Client: How does an antibody grip a surface that mixes opposite charges, aromatic rings and exposed backbone? That is the problem at this site on a DUF6455 domain-containing protein from Donghicola.

The target sequence: MSVSERYDHHAKLVANMADTLGVDLLERMQRGELDGEDLRQMVHKCTGCTSPCDCANWLDANAQGSEVAPSYCRNADTFEQMKG

My starting Fv: VH: EVKLHQSGAELVNPGASVKISCKAPGYTFTDDISEWVKQRPGHGLEWIGEIFPDTGFANYNEKFKDKATFTADTSSNTAYMQLSSLTSDDSAVYYCAKDDFEYWGQGTTVTVSS VL: DIELTQSPSSMYASLGERVTITCKASQDISNFLNWFQQKPGKSPKTLIYHADKLADGVPSRFSGSGSGQDYSLIISSLEFEDMGIYYCLQHFAVPFTFGGGTKLELK

Folding the sequences together gives this model.
């Protein structure tokens, strides 16, 4: 029927968080360090967020970049592992 | 008119478990998410949680995390919810829904005997 | 948790009248709000998704509007088959939550 608006919203949040943290998801996929299943799981995890509005506001406030994700980010540990 | 088919009514003893099924027609859903909802007379509707069958990932309402367990069988287009340690508070009509709650099952009545 | 407050909790209306039901969220839910109807003994039937989009097979007399925290369901000209209970649902933030319902009865 229609594309899930909620899923698309969280896919954008995951991508924007990666950019803010300096994590290049596409490059990691090209290197074989991240596959499509891993990315789907990150988006699925993000859909369980209790604070999507706070997440969006945090991303706007930290558009210049950040070393760490907000504490409520369900992908915080995953992004930390990607940064090494 | 798209309908999800749920398993039949259950009459069960306190302390038992019940497993409710929700079968989708043989066509592809846009997001493949299965939602679960509880309805009691006078208590409105409560979201129990959801499962993504392709990964098995689930989001649970904290209120139900120790009550409900979700599984899915993608080969049969069927999602399952198991309710454990049943009490009279678990007597309700349970619904499944898909595609951002656009399609609903017919409901499964669970009655826990006293 | 995001609370949804529906108004009114019940109402009477005549055939052909314009009916408006409101749903107020305790915080911004970014149009992730559905409206559905439930008739006695039946499962819910979704009318409106994403605040203002008409679900397949739903008569065009139904519409939705609103944004942010304030949303409305509108029936432009009430028909006999529109009796039932109407609910809003937010699916923006976990846990997803429902309004308390609005019972619509004919005069």
């Amino acid at each position: 029927m229609s594309v899930s608006e909620r899923y698309d919203h969280h896919a954008k949040l995951v991508a924007n968080m990666a950019d803010t943290l300096g994590v290049d998801l596409l490059e990691r996929m090209q290197r074989g360090e991240l596959d499509g299943e891993d990315l789907r799981q990150m988006v699925h995890k993000c859909t369980g967020c209790t604070s999507p509005c706070d997440c969006a506001n945090w991303l706007d406030a930290n558009a210049q970049g950040s070393e760490v994700a907000p504490s409520y980010c369900r992908n915080a540990d995953t992004f930390e592992q990607m940064k090494g | 008119e798209v309908k999800l088919h749920q398993s039949g009514a259950e009459l069960v003893n306190p302390g038992a478990s019940v497993k409710i099924s929700c079968k989708a027609p043989g066509y592809t859903f846009t997001d493949d998410i299965s939602e679960w909802v509880k309805q009691r007379p006078g208590h409105g509707l409560e979201w129990i949680g959801e499962i993504f069958p392709d990964t098995g990932f689930a989001n649970y309402n904290e209120k139900f995390k120790d009550k409900a367990t979700f599984t899915a069988d993608t080969s049969s287009n069927t999602a399952y919810m198991q309710l454990s340690s049943l009490t009279s508070d678990d007597s309700a009509v349970y619904y499944c829904a898909k595609d951002d709650f656009e399609y609903w099952g017919q409901g499964t009545t669970v009655t826990v005997s006293s | 948790d995001i609370e949804l407050t529906q108004s009114p909790s019940s109402m009477y209306a005549s055939l052909g009248e314009r009916v408006t039901i409101t749903c107020k969220a305790s915080q911004d839910i970014s149009n992730f709000l559905n409206w559905f109807q439930q008739k006695p003994g039946k499962s819910p039937k979704t009318l409106i998704y994403h605040a203002d989009k008409l679900a397949d097979g739903v008569p065009s007399r139904f519409s939705g509007s609103g944004s942010g925290q304030d949303y409305s369901l509108i029936i432009s000209s009430l028909e006999f088959e529109d009796m039932g209970i109407y609910y809003c649902l937010q699916h923006f933030a976990v846990p997803f939550t429902f309004g308390g319902g609005t019972k619509l009865e004919l005069k």

Consultant: Charges generally need partners, backbone needs hydrogen bonds, and rings need something to lie against. Every structure and binding effect we discuss is inferred by computation, not observed. HC and LC mark the antibody's heavy and light chains, each numbered sequentially. We compare each mutant with the reference, the best design so far.

Client: Is the LC F96W mutant, in CDR-L3, predicted to bind the target more strongly?

Consultant: No, it appears to bind more weakly. LC Phe96 rests against target Arg6, and with tryptophan there is no reliable model of the complex. The larger ring may not fit beside that arginine.

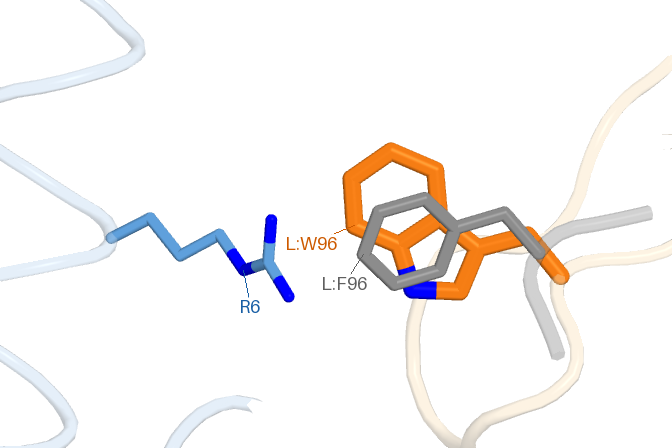
LC F96W beside target Arg6, with the old side chain gray, the new one orange and the target blue. Throughout, dashed lines are the polar contacts of just the one model drawn; the text goes by what most predictions agree on, which may be fewer bonds.

Client: Would LC F92Y, in the same loop, bind more weakly than the reference, or more strongly?

Consultant: More strongly, the predictions suggest. LC Phe92 lies against target Pro52 and Cys53. Tyrosine keeps that packing and hydrogen-bonds to the backbone of both, so its hydroxyl plausibly explains the gain. HC Asp100 also picks up a bond to the backbone of target Glu5. This becomes the reference.

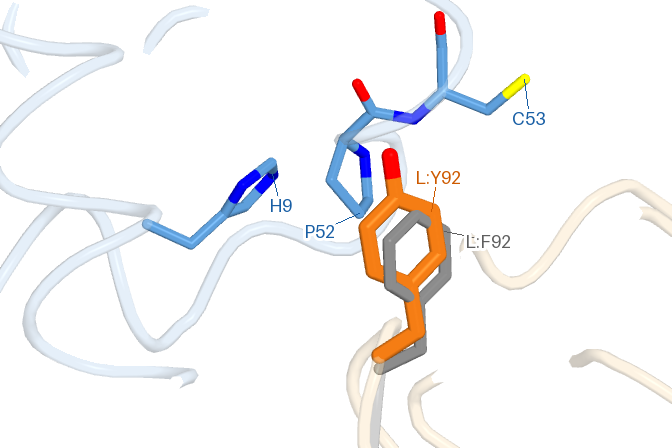
LC F92Y with target His9, Pro52 and Cys53.

Client: Does binding survive HC F57W + D100T intact?

Consultant: No, it is predicted to weaken. In CDR-H2, HC Trp57 keeps the packing on target His44, adds a bond to its backbone and reaches target Lys45. In CDR-H3, HC Thr100 trades the aspartate's bonds to target Ser4 and Glu5 for contact with target Val3. That trade may outweigh the gains, but neither swap is tested alone.

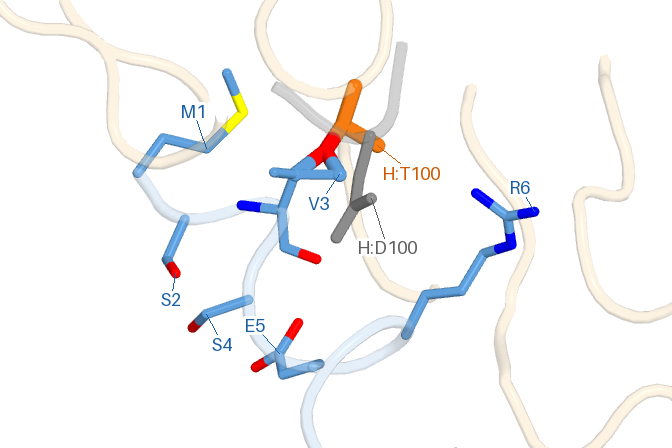
HC D100T with the target stretch from Met1 to Arg6.

Client: Is HC F52P, in CDR-H2, expected to strengthen binding?

Consultant: No, predicted binding is weaker. HC Phe52 spans target Tyr7, His44 and Thr47, whereas proline reaches only His44. New contacts elsewhere, including a salt bridge from HC Glu35 to target Arg6, apparently cannot replace the broad ring. Proline may also distort the loop.

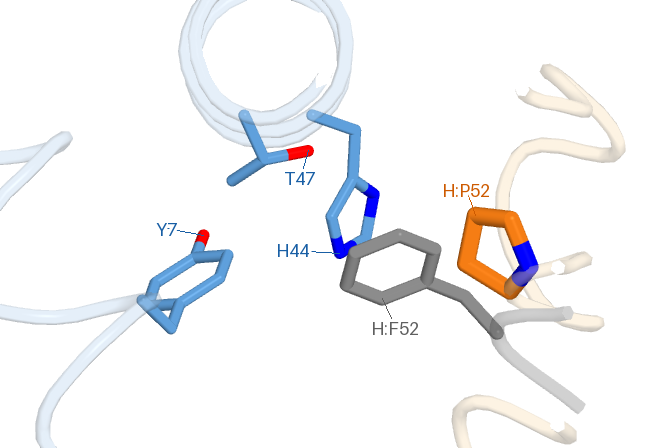
HC F52P with target Tyr7, His44 and Thr47.

Client: Would LC H50N + F96L be weaker than the reference, or stronger?

Consultant: Weaker, by prediction. In CDR-L2, LC Asn50 keeps the histidine's hydrogen bond to target Glu5 but loses its packing. LC Leu96 only grazes target Arg6. Both swaps remove a flat ring from a long charged side chain, a plausible cost that I cannot divide between them.

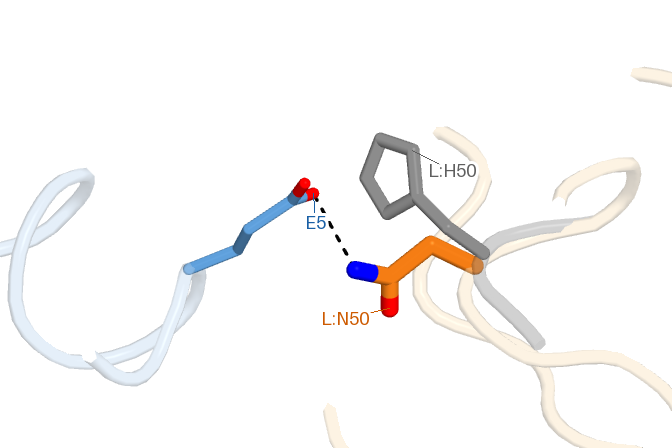
LC H50N with target Glu5.

Client: Does binding hold up under HC D31V + LC Y92S?

Consultant: Yes, and it is predicted to improve. HC Asp31, in CDR-H1, has no lasting target contact, while valine offers a nonpolar surface to target Tyr7. LC Ser92 gives up the tyrosine's packing and backbone bonds, but LC Asp28 now meets target Cys53, and HC Glu35 pairs with target Arg6. Either swap could drive the gain, and both carry forward.

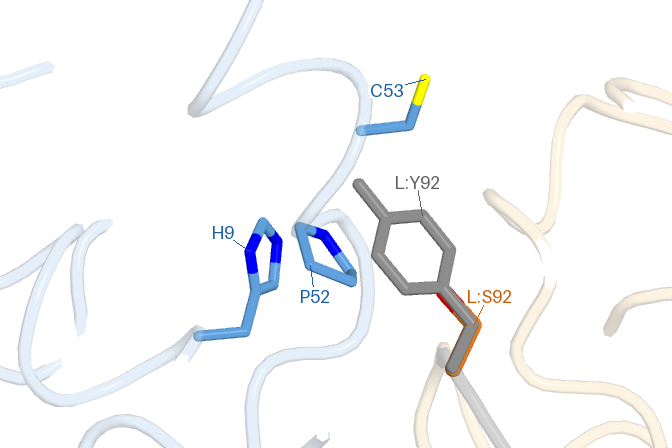
LC Y92S with target His9, Pro52 and Cys53.

Client: Is HC F52W + LC F32N predicted to bind more strongly?

Consultant: No, it appears to bind far more weakly. In the reference, HC Phe52 covers target Tyr7, His44 and Thr47, while LC Phe32, in CDR-L1, covers target Glu5, Arg6 and His9. The mutant cannot be placed with confidence, so crowding by tryptophan and lost packing with asparagine are only possibilities.

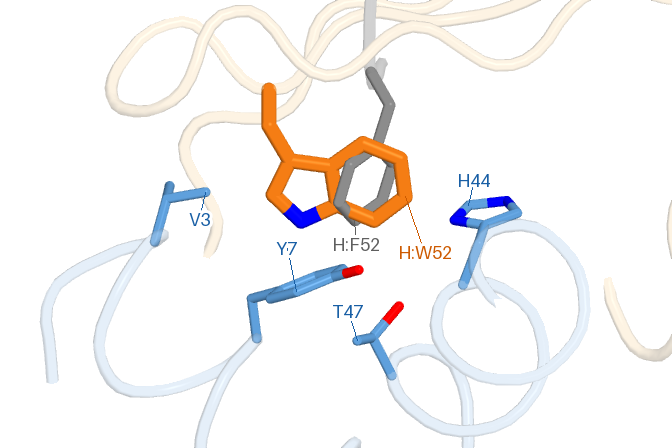
HC F52W with target Val3, Tyr7, His44 and Thr47.

Client: Would LC S92F weaken binding or strengthen it?

Consultant: Weaken it, according to the modelling. LC Ser92 merely brushes target His10 and Pro52. Phenylalanine packs against target Pro52 and Cys53, but LC Asp28 loses Cys53 and HC Asp100 loses its bond to target Glu5. A ring without a hydroxyl may disturb more than it contributes here.

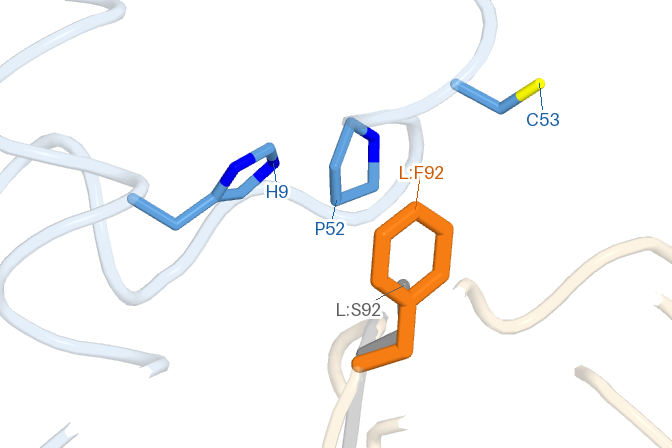
LC S92F with target His9, Pro52 and Cys53.

Client: Does binding come through LC F32T intact?

Consultant: No, it is predicted to fall sharply. Threonine keeps none of the ring's steady contacts with target Glu5, Arg6 and His9. The heavy chain also loses salt bridges to target Arg6 and Arg40 and packing on target Tyr7, suggesting that LC Phe32 helps seat the whole antibody.

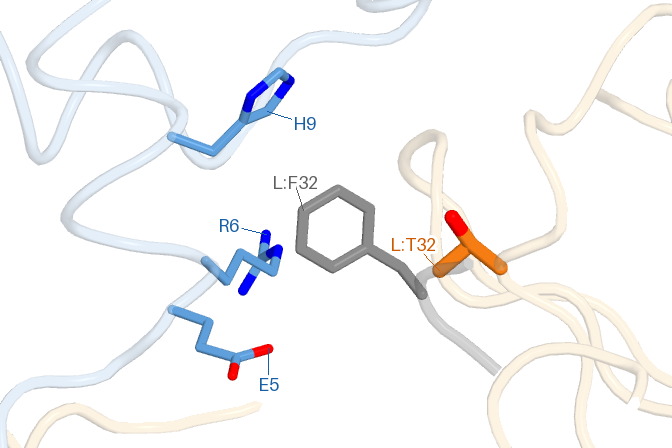
LC F32T with target Glu5, Arg6 and His9.

Client: Is LC F32L expected to bind more strongly than the reference?

Consultant: No, its predicted binding is much weaker. Leucine also makes no steady contact, and the salt bridges from HC Glu35 to target Arg6 and LC Lys53 to target Glu5 disappear. Being hydrophobic seems insufficient: the ring's reach and flat face probably matter.

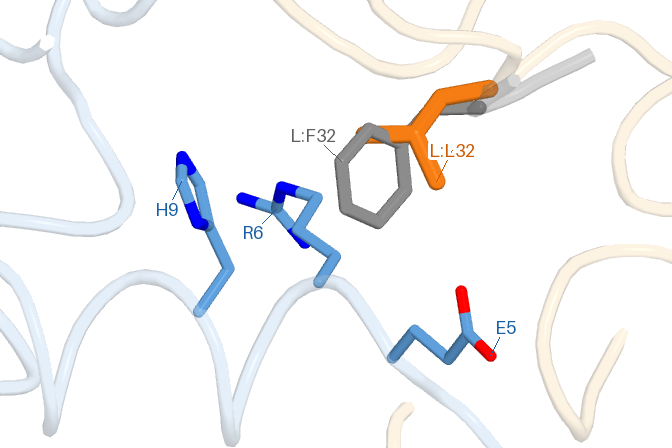
LC F32L with target Glu5, Arg6 and His9.

Client: Would HC F29R + LC K53R come out weaker or stronger?

Consultant: Stronger, as modelled. In CDR-H1, HC Phe29 hardly reaches target Met1, whereas arginine settles against target Ser2, perhaps better suited to that polar residue. In CDR-L2, LC Arg53 preserves the lysine's salt bridge to target Glu5. This comparison cannot separate the swaps, and both enter the reference.

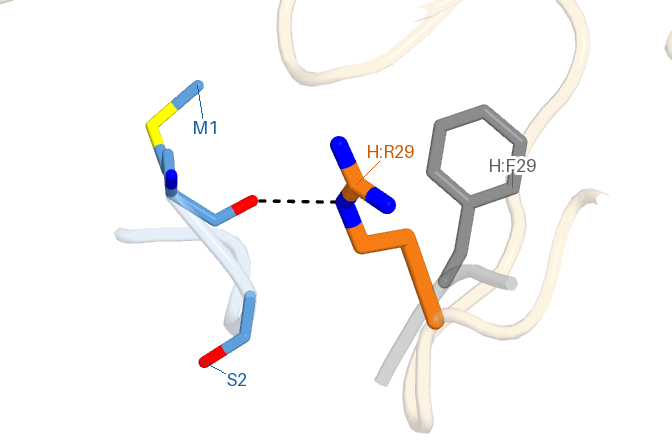
HC F29R with target Met1 and Ser2.

Client: Does binding survive HC R29F + LC S92Y?

Consultant: No, a large loss is predicted. HC Phe29 still touches target Ser2, and LC Tyr92 packs against target Pro52 and Cys53, bonding to the latter's backbone. However, LC Asp28 loses target Cys53 and LC Ala93 loses target Thr50. These contacts do not readily explain so large a drop.

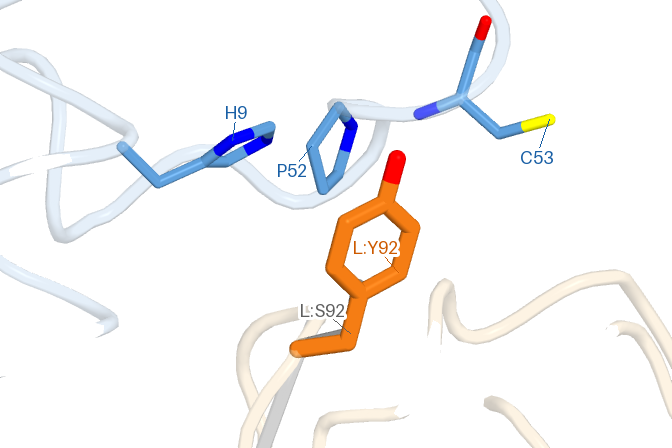
LC S92Y with target His9, Pro52 and Cys53.

Client: Is HC R29F + T55L predicted to bind more tightly?

Consultant: No, it appears far weaker. HC Arg29 contacts target Ser2, and HC Thr55, in CDR-H2, both touches and hydrogen-bonds to target His44. Leucine's side chain cannot form that bond, but with no dependable structure for this mutant, the explanation is tentative.

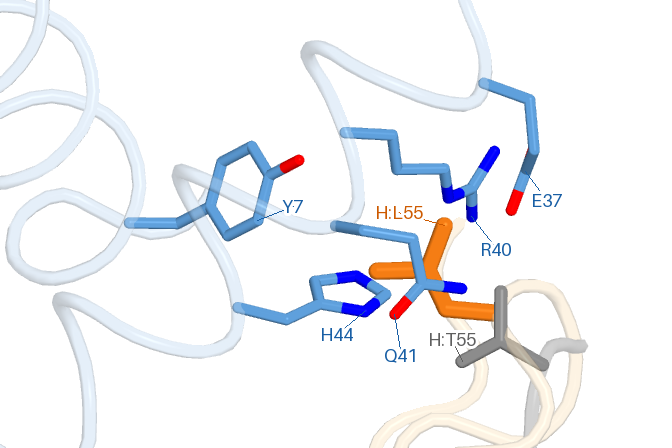
HC T55L laid onto the reference's pose, with target Tyr7, Glu37, Arg40, Gln41 and His44.

Client: Would HC R29F alone be weaker or stronger?

Consultant: Most likely weaker, on the predictions. Phenylalanine here loses the contact with target Ser2, which supports a contribution from HC Arg29 itself. Both double mutants containing this swap fare worse still, suggesting that LC S92Y and HC T55L each add a cost in that background.

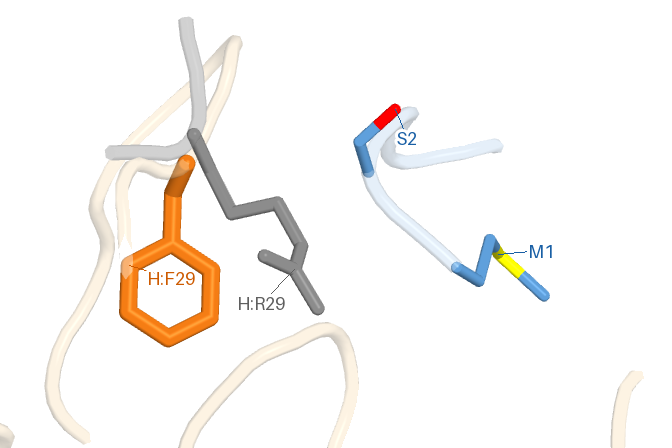
HC R29F with target Met1 and Ser2.

Client: Does binding stay intact with HC I33V + D99Y?

Consultant: No, it is expected to weaken greatly. HC Ile33, in CDR-H1, skims target Ser4 and Arg6, and valine skims only Arg6. Neither aspartate nor tyrosine at HC position 99, in CDR-H3, holds a steady target contact. The contacts leave this loss unexplained, though the swaps might alter loop shape.

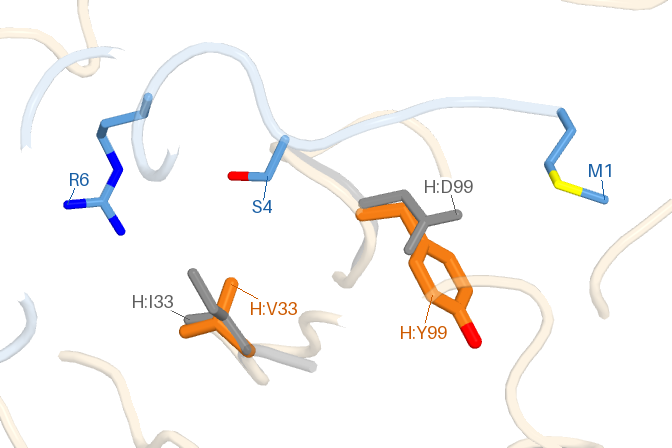
HC I33V + D99Y with target Met1, Ser4 and Arg6.

Client: Which design is best overall?

Consultant: The one carrying HC F29R + D31V and LC K53R + F92S relative to your start. It is predicted to bind far better, with moderate confidence in the modelled interface.

Its sequence: VH: EVKLHQSGAELVNPGASVKISCKAPGYTRTVDISEWVKQRPGHGLEWIGEIFPDTGFANYNEKFKDKATFTADTSSNTAYMQLSSLTSDDSAVYYCAKDDFEYWGQGTTVTVSS VL: DIELTQSPSSMYASLGERVTITCKASQDISNFLNWFQQKPGKSPKTLIYHADRLADGVPSRFSGSGSGQDYSLIISSLEFEDMGIYYCLQHSAVPFTFGGGTKLELK

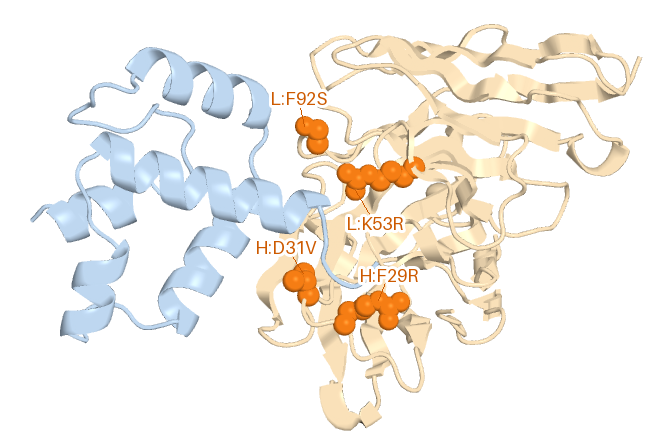
The final complex, with the target pale blue, the antibody pale orange and side chains that differ from the start as orange spheres.

Client: What does this target want from a binder?

Consultant: The predictions favor phenylalanine at LC 32 against target Glu5, Arg6 and His9, at HC 52 across target Tyr7, His44 and Thr47, and at LC 96 against target Arg6. Around these rings, the favored design matches charges: HC Glu35 and Glu50 with target Arg6, HC Asp54 with target Arg40, and LC Arg53 with target Glu5. It keeps hydrogen bonds from HC Thr55 to target His44 and from HC Asp100 to target Ser4 and Glu5.

The predictions also favor HC Arg29 by target Ser2 and, though never tested alone, HC Val31 by target Tyr7. At LC 92, both hydroxyl-bearing residues beat phenylalanine, with serine apparently preferred in the later background.

Above all, avoid shrinking LC Phe32. Avoid proline at HC 52 and tryptophan at LC 96 too, and do not assume that extra contacts help or that residues barely touching the target are free to change.